Recognition of a DUF3168 domain-containing protein by a nanobody

The target is a DUF3168 domain-containing protein. Its binding site spans a set of β-strands and adjoining loops, where aliphatic and aromatic side chains lie among charged ones.

Target sequence: MPNLADVTAAIISDLNSIPDISSSFEEIFSPPRREFKYPSLMIDLIRMERTEYYGFYDMSFLFTIFVKDKRSDGLRLLDILIKNFNRYSSKSELYNLSYVAEYNGGYNDFFDLDSGIIGITTLWRVRVIFL

Starting nanobody sequence: QVQLVESGGALVQPGGSLRLSCAASGFTLSRFYVRWYRQAPGKEREWVAGMVPFLDLTSYEDSVKGRFTISRDDARNTVYLQMNSLKPEDTAVYYCNVFIVREYWGQGTQVTVSS

Structure prediction before any mutation:
């Protein structure tokens, strides 16, 4: 049985290992979370489907970038994320899986007036092989 | 002020149906990933179903797949959970949940499946 938490953990670990991404975000996390620093990147698994092939899964994640005050900072961070993580492939010995991540659009944003926080959410497809 | 209010919980017999509602205020529900969770006495809260309205995506925990259906009414800013073929193990408090800049939860609605 695949462990869904392992996929999210592997992705977070890999994002933290990519210099341009890790230097750009104060935190990279998955919910639940009460407090976090800015800018941050939230990784949220929203769908998992088995494929025809045993051990192969097609997963969908929402990646949300949180910034304060300037939407343009969020868009700059999104460009960095896409440049470094679109079509990213990984093999994780620790989690006994491999995956390929793909930016799949679905752009949406919001602004929270009380906090001044801007969120930018995109859809990512992750094809996973559990080993 | 962000609020989520669940309603529709009731006592039903095994094999019965219920429709739960999650009414949202203070934000536009269709812009966010909305989830249903449940918590049985003495157990941890568990994910049941989720909807990303702006992508028309839904997903379900394996034990409810085929029995539960999540849907929405944008005009009422409300998400629904239609629960069919209910079993005693579905007995729980059902919560809706959204993450905007932090987690928001409703107060929950009690579903009891008992003969």
């Amino acid at each position: 049985m695949p462990n869904l938490a392992d996929v999210t953990a592997a992705i977070i670990s890999d994002l933290n290992s990519i210099p341009d991404i890790s230097s750009s975000f104060e935190e990279i996390f998955s919910p639940p979370r009460r407090e976090f620093k800015y800018p941050s990147l939230m990784i949220d698994l929203i769908r998992m489907e088995r494929t025809e092939y045993y051990g192969f899964y097609d997963m969908s994640f929402l990646f949300t970038i949180f910034v304060k005050d300037k939407r343009s900072d969020g868009l700059r961070l999104l460009d960095i994320l896409i440049k470094n993580f679109n079509r990213y492939s990984s093999k994780s010995e620790l989690y006994n899986l491999s995956y390929v991540a793909e930016y799949n659009g679905g752009y949406n944003d919001f602004f929270d007036l009380d906090s001044g926080i801007i969120g930018i959410t995109t859809l990512w497809r992750v094809r996973v092989i559990f080993l | 002020q962000v609020q989520l209010v669940e309603s529709g919980g009731a006592l039903v017999q095994p094999g019965g149906s219920l429709r739960l509602s999650c009414a949202a205020s203070g934000f536009t529900l269709s812009r966010f990933y909305v989830r249903w969770y449940r918590q049985a006495p003495g157990k941890e809260r568990e994910w049941v179903a989720g909807m990303v309205p702006f992508l028309d995506l839904t997903s379900y925990e394996d034990s409810v797949k085929g029995r539960f259906t999540i849907s929405r009414d944008d005009a009422r800013n409300t998400v629904y959970l239609q629960m069919n073929s209910l079993k005693p193990e579905d007995t729980a408090v059902y919560y809706c949940n959204v993450f905007i800049v932090r987690e928001y939860w409703g107060q929950g609605t009690q579903v009891t499946v008992s003969s």

Residues are numbered sequentially along each chain, without an antibody numbering scheme. All structures and outcomes here are computed rather than measured. Each step makes substitutions in the nanobody's binding loops (CDR1, CDR2 and CDR3) and compares the variant with the reference, meaning the best design so far.

Step 1. S59N+F99P changes a CDR2 serine that hydrogen-bonds to the target's I46 backbone and touches its R47, and a CDR3 phenylalanine lying against target F36, M42 and F66. Judged against the reference, the variant's predicted hold is far looser. No reliable bound arrangement emerges. Proline removes an aromatic ring and constrains the backbone, a plausible cause, though the asparagine may contribute.

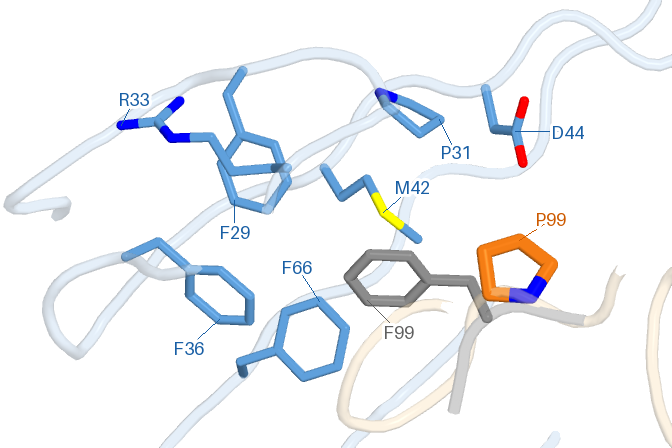
F99P laid onto the earlier design's pose, with the old side chain gray, the new one orange, and target residues including F36, M42 and F66 blue. Dashes in these pictures mark polar contacts in a single prediction; a bond that most other predictions lack is treated as absent in the text.

Step 2. L55Y replaces a CDR2 leucine that rests on target L123. Introducing it gives a predicted improvement in binding, and the variant becomes the reference. The tyrosine contacts target L62, T122 and L123 and hydrogen-bonds to the target backbone at G106 and L123. Its ring probably covers more surface than leucine while bringing a hydroxyl within reach of the main chain.

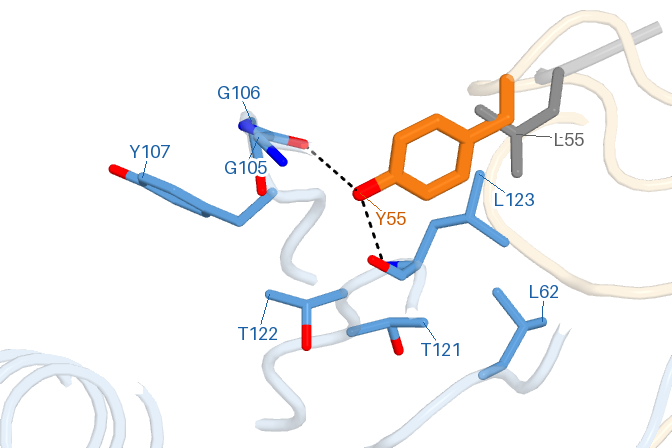
L55Y beside target L62, G106, T122 and L123.

Step 3. Y55H exchanges that tyrosine, with its contacts around target L123, for a smaller, more polar ring. The prediction is sharply reduced binding. The nanobody can no longer be placed with confidence. Aromatic character alone appears insufficient, perhaps because histidine lacks tyrosine's reach and is costlier to bury than leucine.

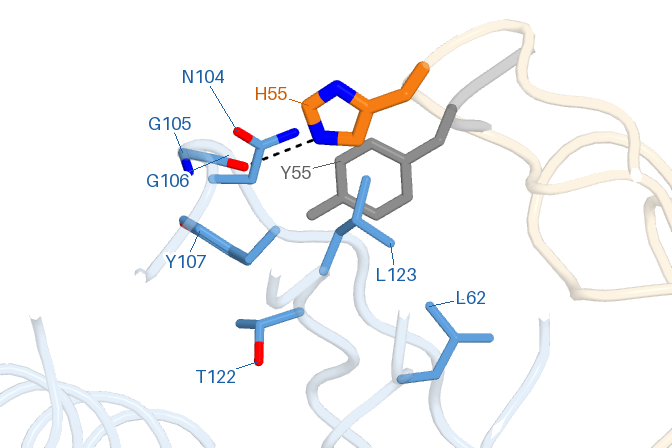
Y55H near target L62, G106, T122 and L123.

Step 4. F99Y adds a hydroxyl to the CDR3 ring that sits against target F36, M42 and F66. Relative to the reference, computed binding is greatly weakened. The tyrosine keeps target M42 and F66, trades F36 for P31, and hydrogen-bonds to the target's R33 backbone. The new bond probably fails to repay the cost of fitting a polar group into this hydrophobic cluster.

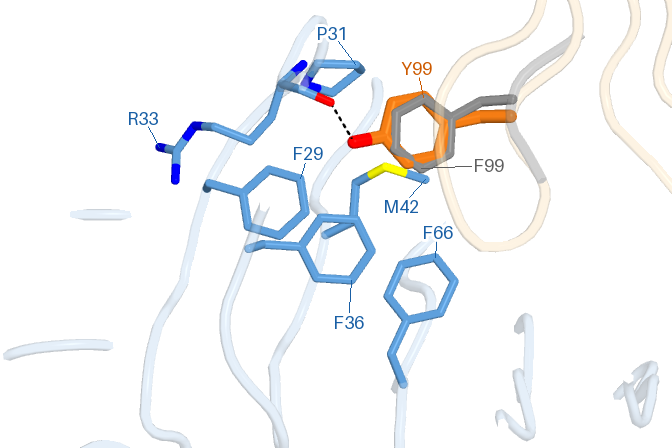
F99Y among target P31, R33, F36, M42 and F66.

Step 5. F32I+V52Y alters a CDR1 phenylalanine touching target F110 and a CDR2 valine touching target L62. In silico, the pair should lower affinity. Binder I32 only grazes F110, while binder Y52 keeps L62, reaches target T121 and hydrogen-bonds to target N108. Nearby, binder Y33 loses target D44 and binder F54 loses T121. Lost aromatic packing, crowding by the tyrosine, or both could be responsible.

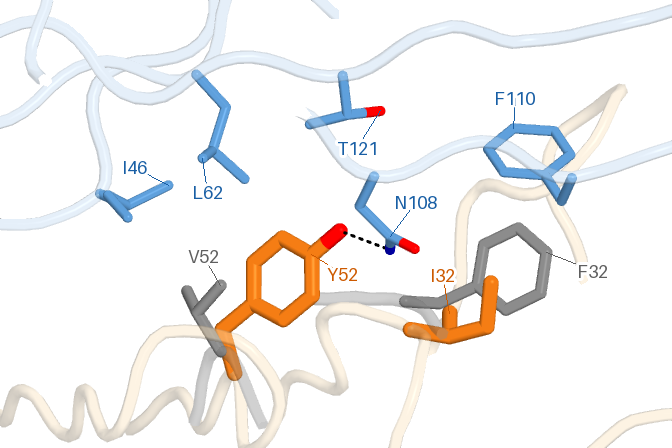
F32I+V52Y with target L62, N108, F110 and T121.

Step 6. R35L removes the CDR1 arginine that forms a salt bridge with target D44. The modelled hold on the target is much looser than that of the reference, and no dependable complex is obtained. Leucine cannot pair with a carboxylate, so the likely cause is an acidic group left at the interface without its partner.

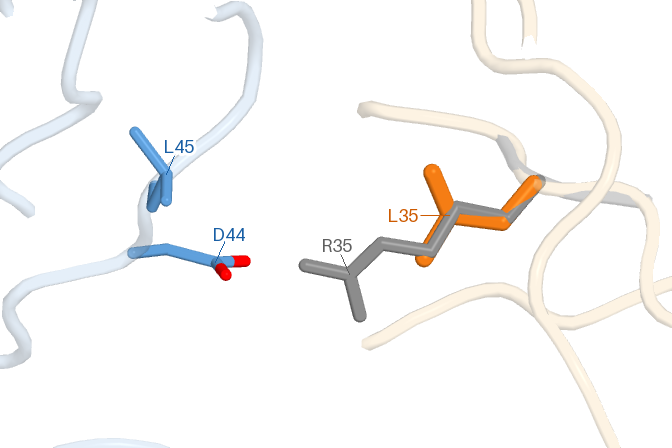
R35L laid onto the earlier design's pose, beside target D44 and L45.

Step 7. Y33L+Y55N replaces a CDR1 tyrosine lying across target D44, I46 and L62, together with the CDR2 tyrosine bonded to the target backbone at G106 and L123. Introducing both brings a steep decline in predicted binding. The bound geometry is uncertain. Either smaller side chain could leave hydrophobic surface uncovered, and their effects cannot be separated.

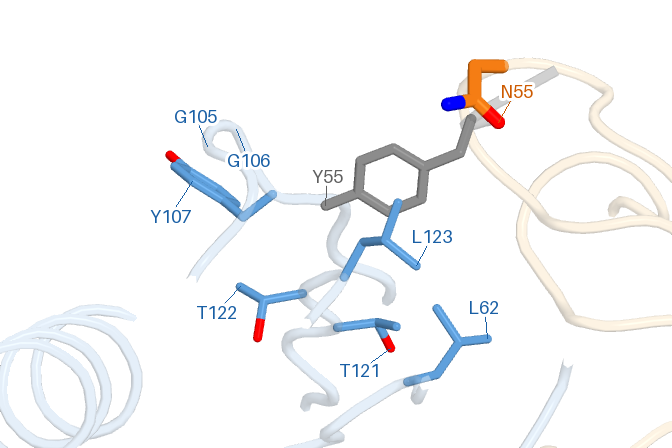
Y55N laid onto the earlier design's pose, near target L62, G106 and L123.

Step 8. S59Y+V101M enlarges the CDR2 serine at target I46 and R47 and a CDR3 valine that contacts target D112 and I117. The pair is predicted to reduce binding severely. There is no trustworthy structure to inspect, but a bulkier side chain may fit poorly at either position.

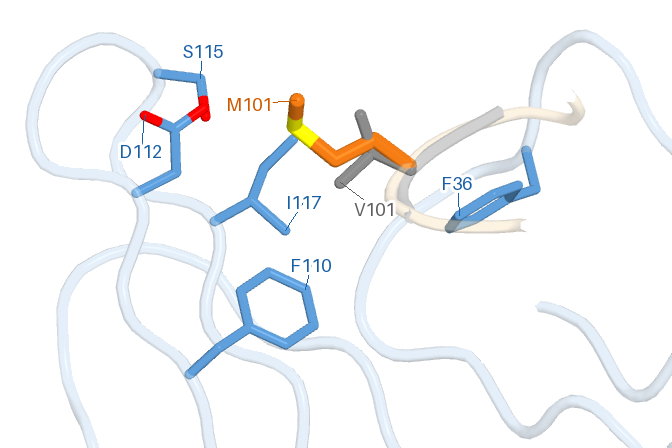
V101M near target F110, D112, S115 and I117.

Step 9. R31K+T58I changes a CDR1 arginine that forms a salt bridge with target D109 and hydrogen bonds with N108 and the D109 backbone, and a CDR2 threonine that just brushes target R47. Computed binding improves relative to the reference, and both substitutions are carried forward alongside L55Y. The lysine keeps the arginine's interactions, the isoleucine remains peripheral, and binder I100 gains contact with target D112. These small differences do not clearly explain the gain or assign it to either substitution.

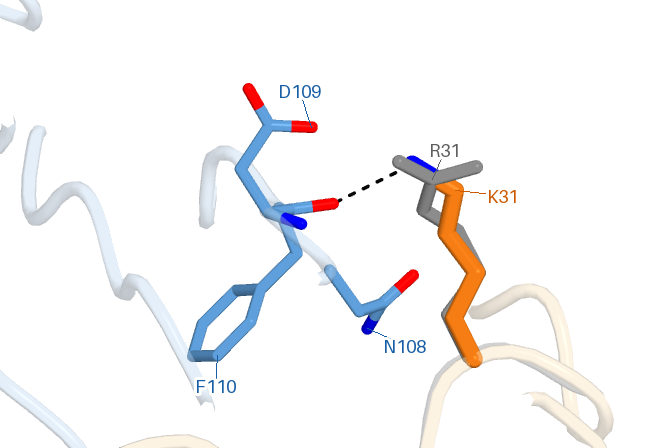
R31K beside target N108, D109 and F110.

Step 10. Y55L+I100N restores leucine where tyrosine meets target L62, T122 and L123, and replaces a CDR3 isoleucine resting on target F110 and D112. By calculation, affinity should fall a long way. The leucine touches target G106 and L123 without a hydrogen bond, the asparagine scarcely reaches target F66 and F110, and binder K31 loses its salt bridge. Undoing step 2 probably accounts for part of the loss, and poorer packing at position 100 may add to it.

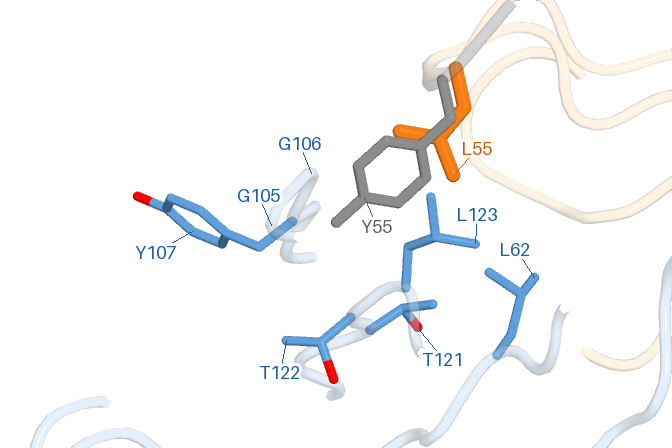
Y55L near target L62, G106, T122 and L123.

Step 11. F54S+Y55N puts small polar residues in place of adjacent CDR2 rings, the first against target N108 and T121, the second against target L62, T122 and L123. Compared with the reference, the expected hold is far looser. No binding mode is clearly defined, plausibly because the loop has given up much of its packing surface.

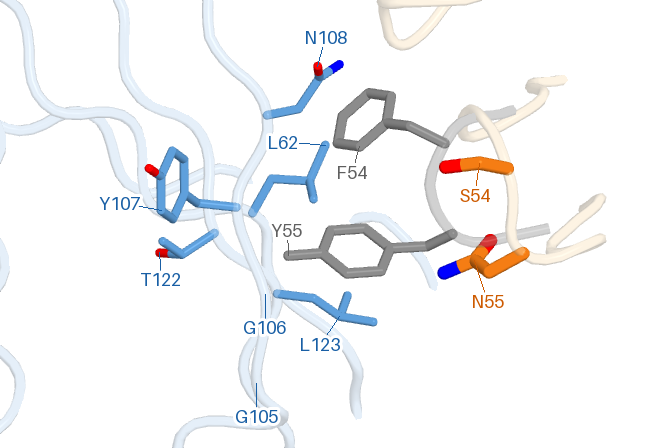
F54S+Y55N with target L62, N108, T122 and L123.

Step 12. E103I replaces a CDR3 glutamate that lies against P32 in a target loop. The result is a large decline in modelled binding, with no reliable placement of the nanobody. The proline contact alone does not explain this. The glutamate's charge or its influence on CDR3 shape may matter.

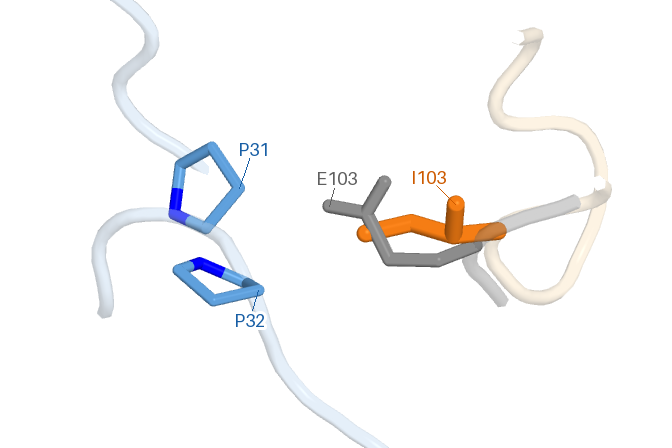
E103I beside target P31 and P32.

Step 13. S59R puts a long, positive side chain in place of the serine that bonds to the target's I46 backbone and touches its R47. The prediction is much reduced binding. The arginine still touches R47 and forms a salt bridge with target E49, while binder framework residues W47 and D62 also engage R47. However, the backbone hydrogen bond disappears, binder Y33 loses target D44, and binder E103 loses target P32. The nanobody seems to shift away from a close fit that serine allows.

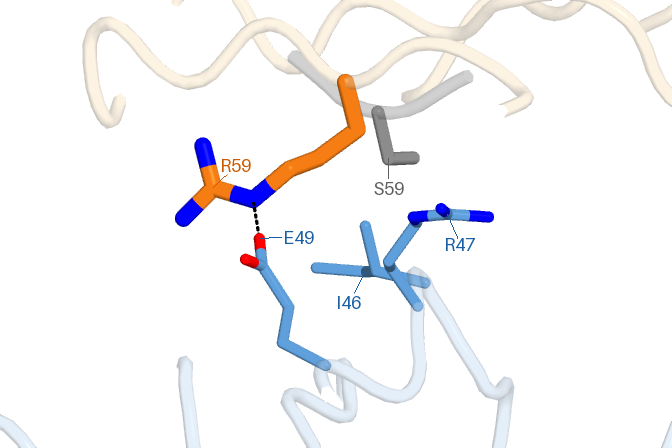
S59R with target I46, R47 and E49.

Step 14. R35M+L57Y changes the CDR1 arginine paired with target D44 and a CDR2 leucine lying along target R47. In silico, the combination should lower affinity greatly, and the complex has no well-defined structure. Loss of the salt bridge could suffice, as step 6 suggests, so the effect of the tyrosine remains unknown.

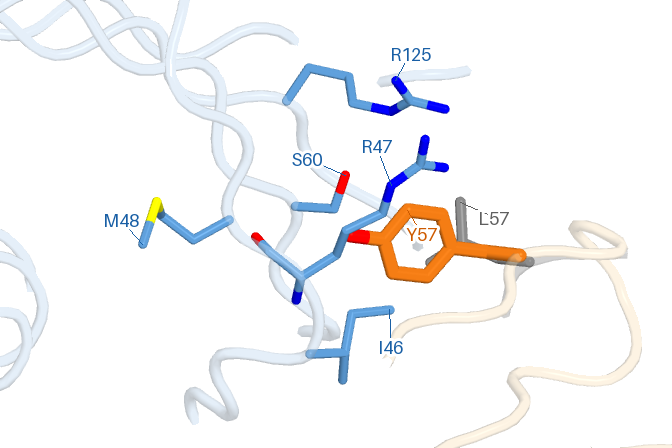
L57Y laid onto the earlier design's pose, near target I46, R47 and M48.

Step 15. F54T+S59N alters two CDR2 residues, the phenylalanine at target N108 and T121 and the serine at target I46 and R47. Judged against the reference, the computed hold is much looser. The new contacts cannot be established. Threonine may cover too little surface, or asparagine may be too long to reproduce the serine's hydrogen bond.

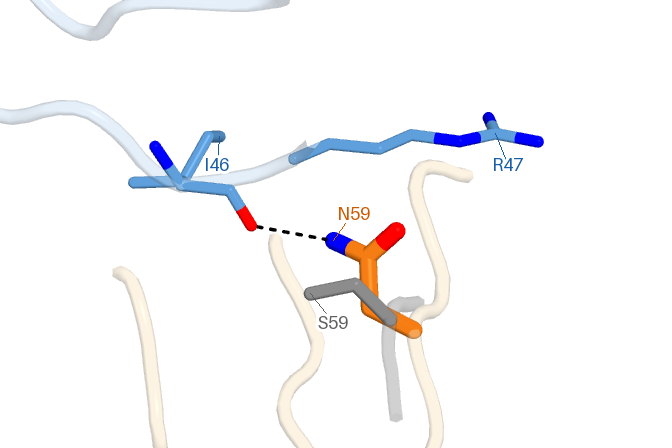
S59N beside target I46 and R47.

Step 16. Y55L+F99W removes the tyrosine bonded to the target's L123 backbone and enlarges the ring seated against target F36, M42 and F66. Together they bring a steep decline in expected binding, with no convincing bound arrangement. Leucine has already fared less well than tyrosine at position 55. Tryptophan may also overfill its site, but that effect is not isolated.

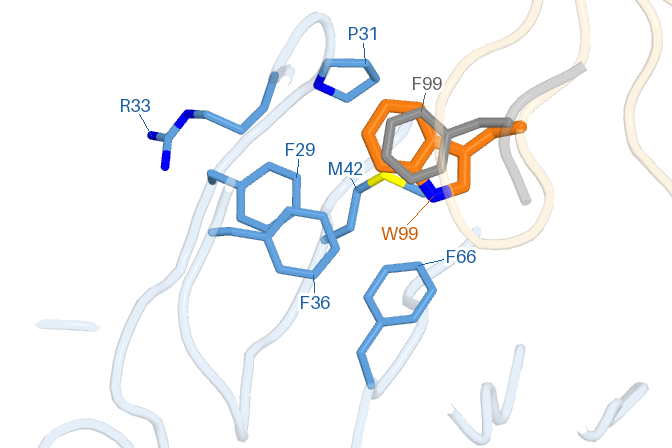
F99W among target F29, F36, M42 and F66.

Step 17. F32Y adds a hydroxyl to the CDR1 ring that contacts target F110. It is predicted to reduce binding. The tyrosine still meets F110, and binder K31 now touches it too, so the contacts offer no clear explanation. A cost for partly burying the hydroxyl is one possibility.

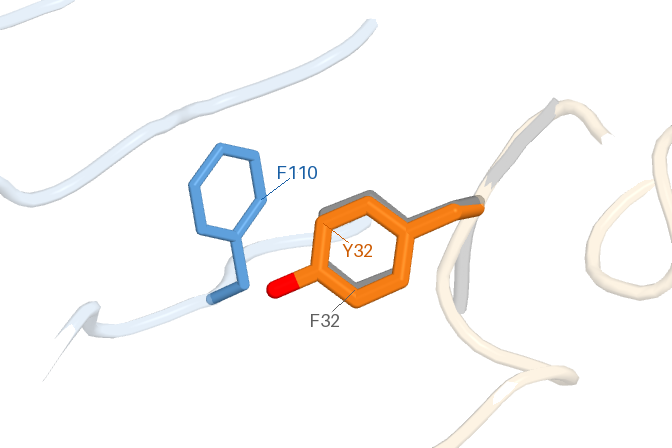
F32Y beside target F110.

Step 18. F54S removes the CDR2 ring that covers target N108 and T121. Relative to the reference, modelled binding is greatly weakened. The serine hardly reaches N108, binder K31 loses its backbone hydrogen bond to N108 and its salt bridge with target D109, and binder Y55 loses target T122. The phenylalanine thus appears to support neighboring contacts as well as its own, which is consistent with steps 11 and 15.

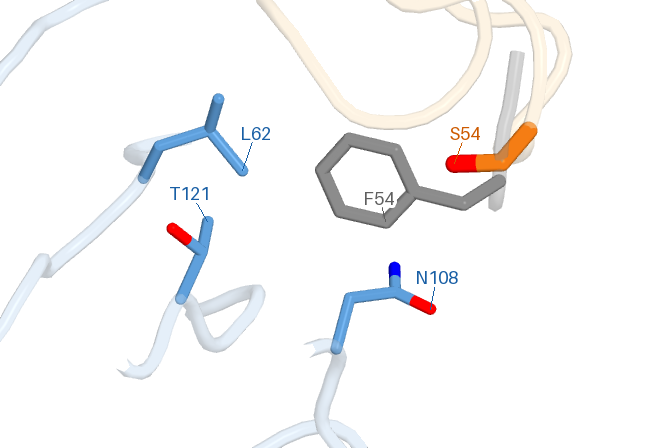
F54S near target L62, N108 and T121.

The best design overall is the reference set in step 9, carrying R31K+L55Y+T58I. It is predicted to bind far better than the starting nanobody, although confidence in its modelled interface is only moderate.

Final nanobody sequence: QVQLVESGGALVQPGGSLRLSCAASGFTLSKFYVRWYRQAPGKEREWVAGMVPFYDLISYEDSVKGRFTISRDDARNTVYLQMNSLKPEDTAVYYCNVFIVREYWGQGTQVTVSS

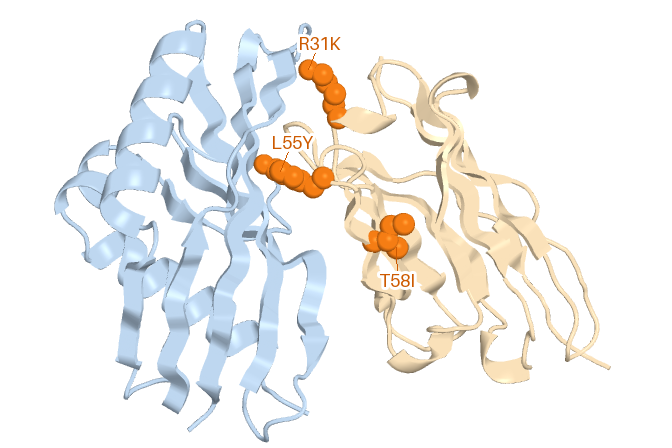
The whole final complex, with the target pale blue, the binder pale orange, and the side chains that differ from the start as orange spheres.

The predictions favor a binder with closely fitted aromatic side chains. Position 55 does best with tyrosine, which combines packing on target L62, T122 and L123 with a hydrogen bond to the backbone. Phenylalanine is preferred at position 54 over target N108 and T121, at 99 against target F36, M42 and F66, and at 32 beside target F110. Binder Y33, V52, L57, I100 and V101 supply further packing, though each is changed only in combination.

Among the binder's polar residues, the predictions favor arginine at 35 opposite target D44, a small serine at 59 against the target's I46 backbone, and glutamate at 103. Lysine at 31, opposite target D109, and isoleucine at 58 are favored as a pair. The predictions argue against removing the charge at 35, shrinking the rings at 54 and 55, adding a hydroxyl at 32 or 99, and placing a bulky residue at 59. On this surface, a new hydrogen bond or salt bridge is not expected to help if it displaces existing packing.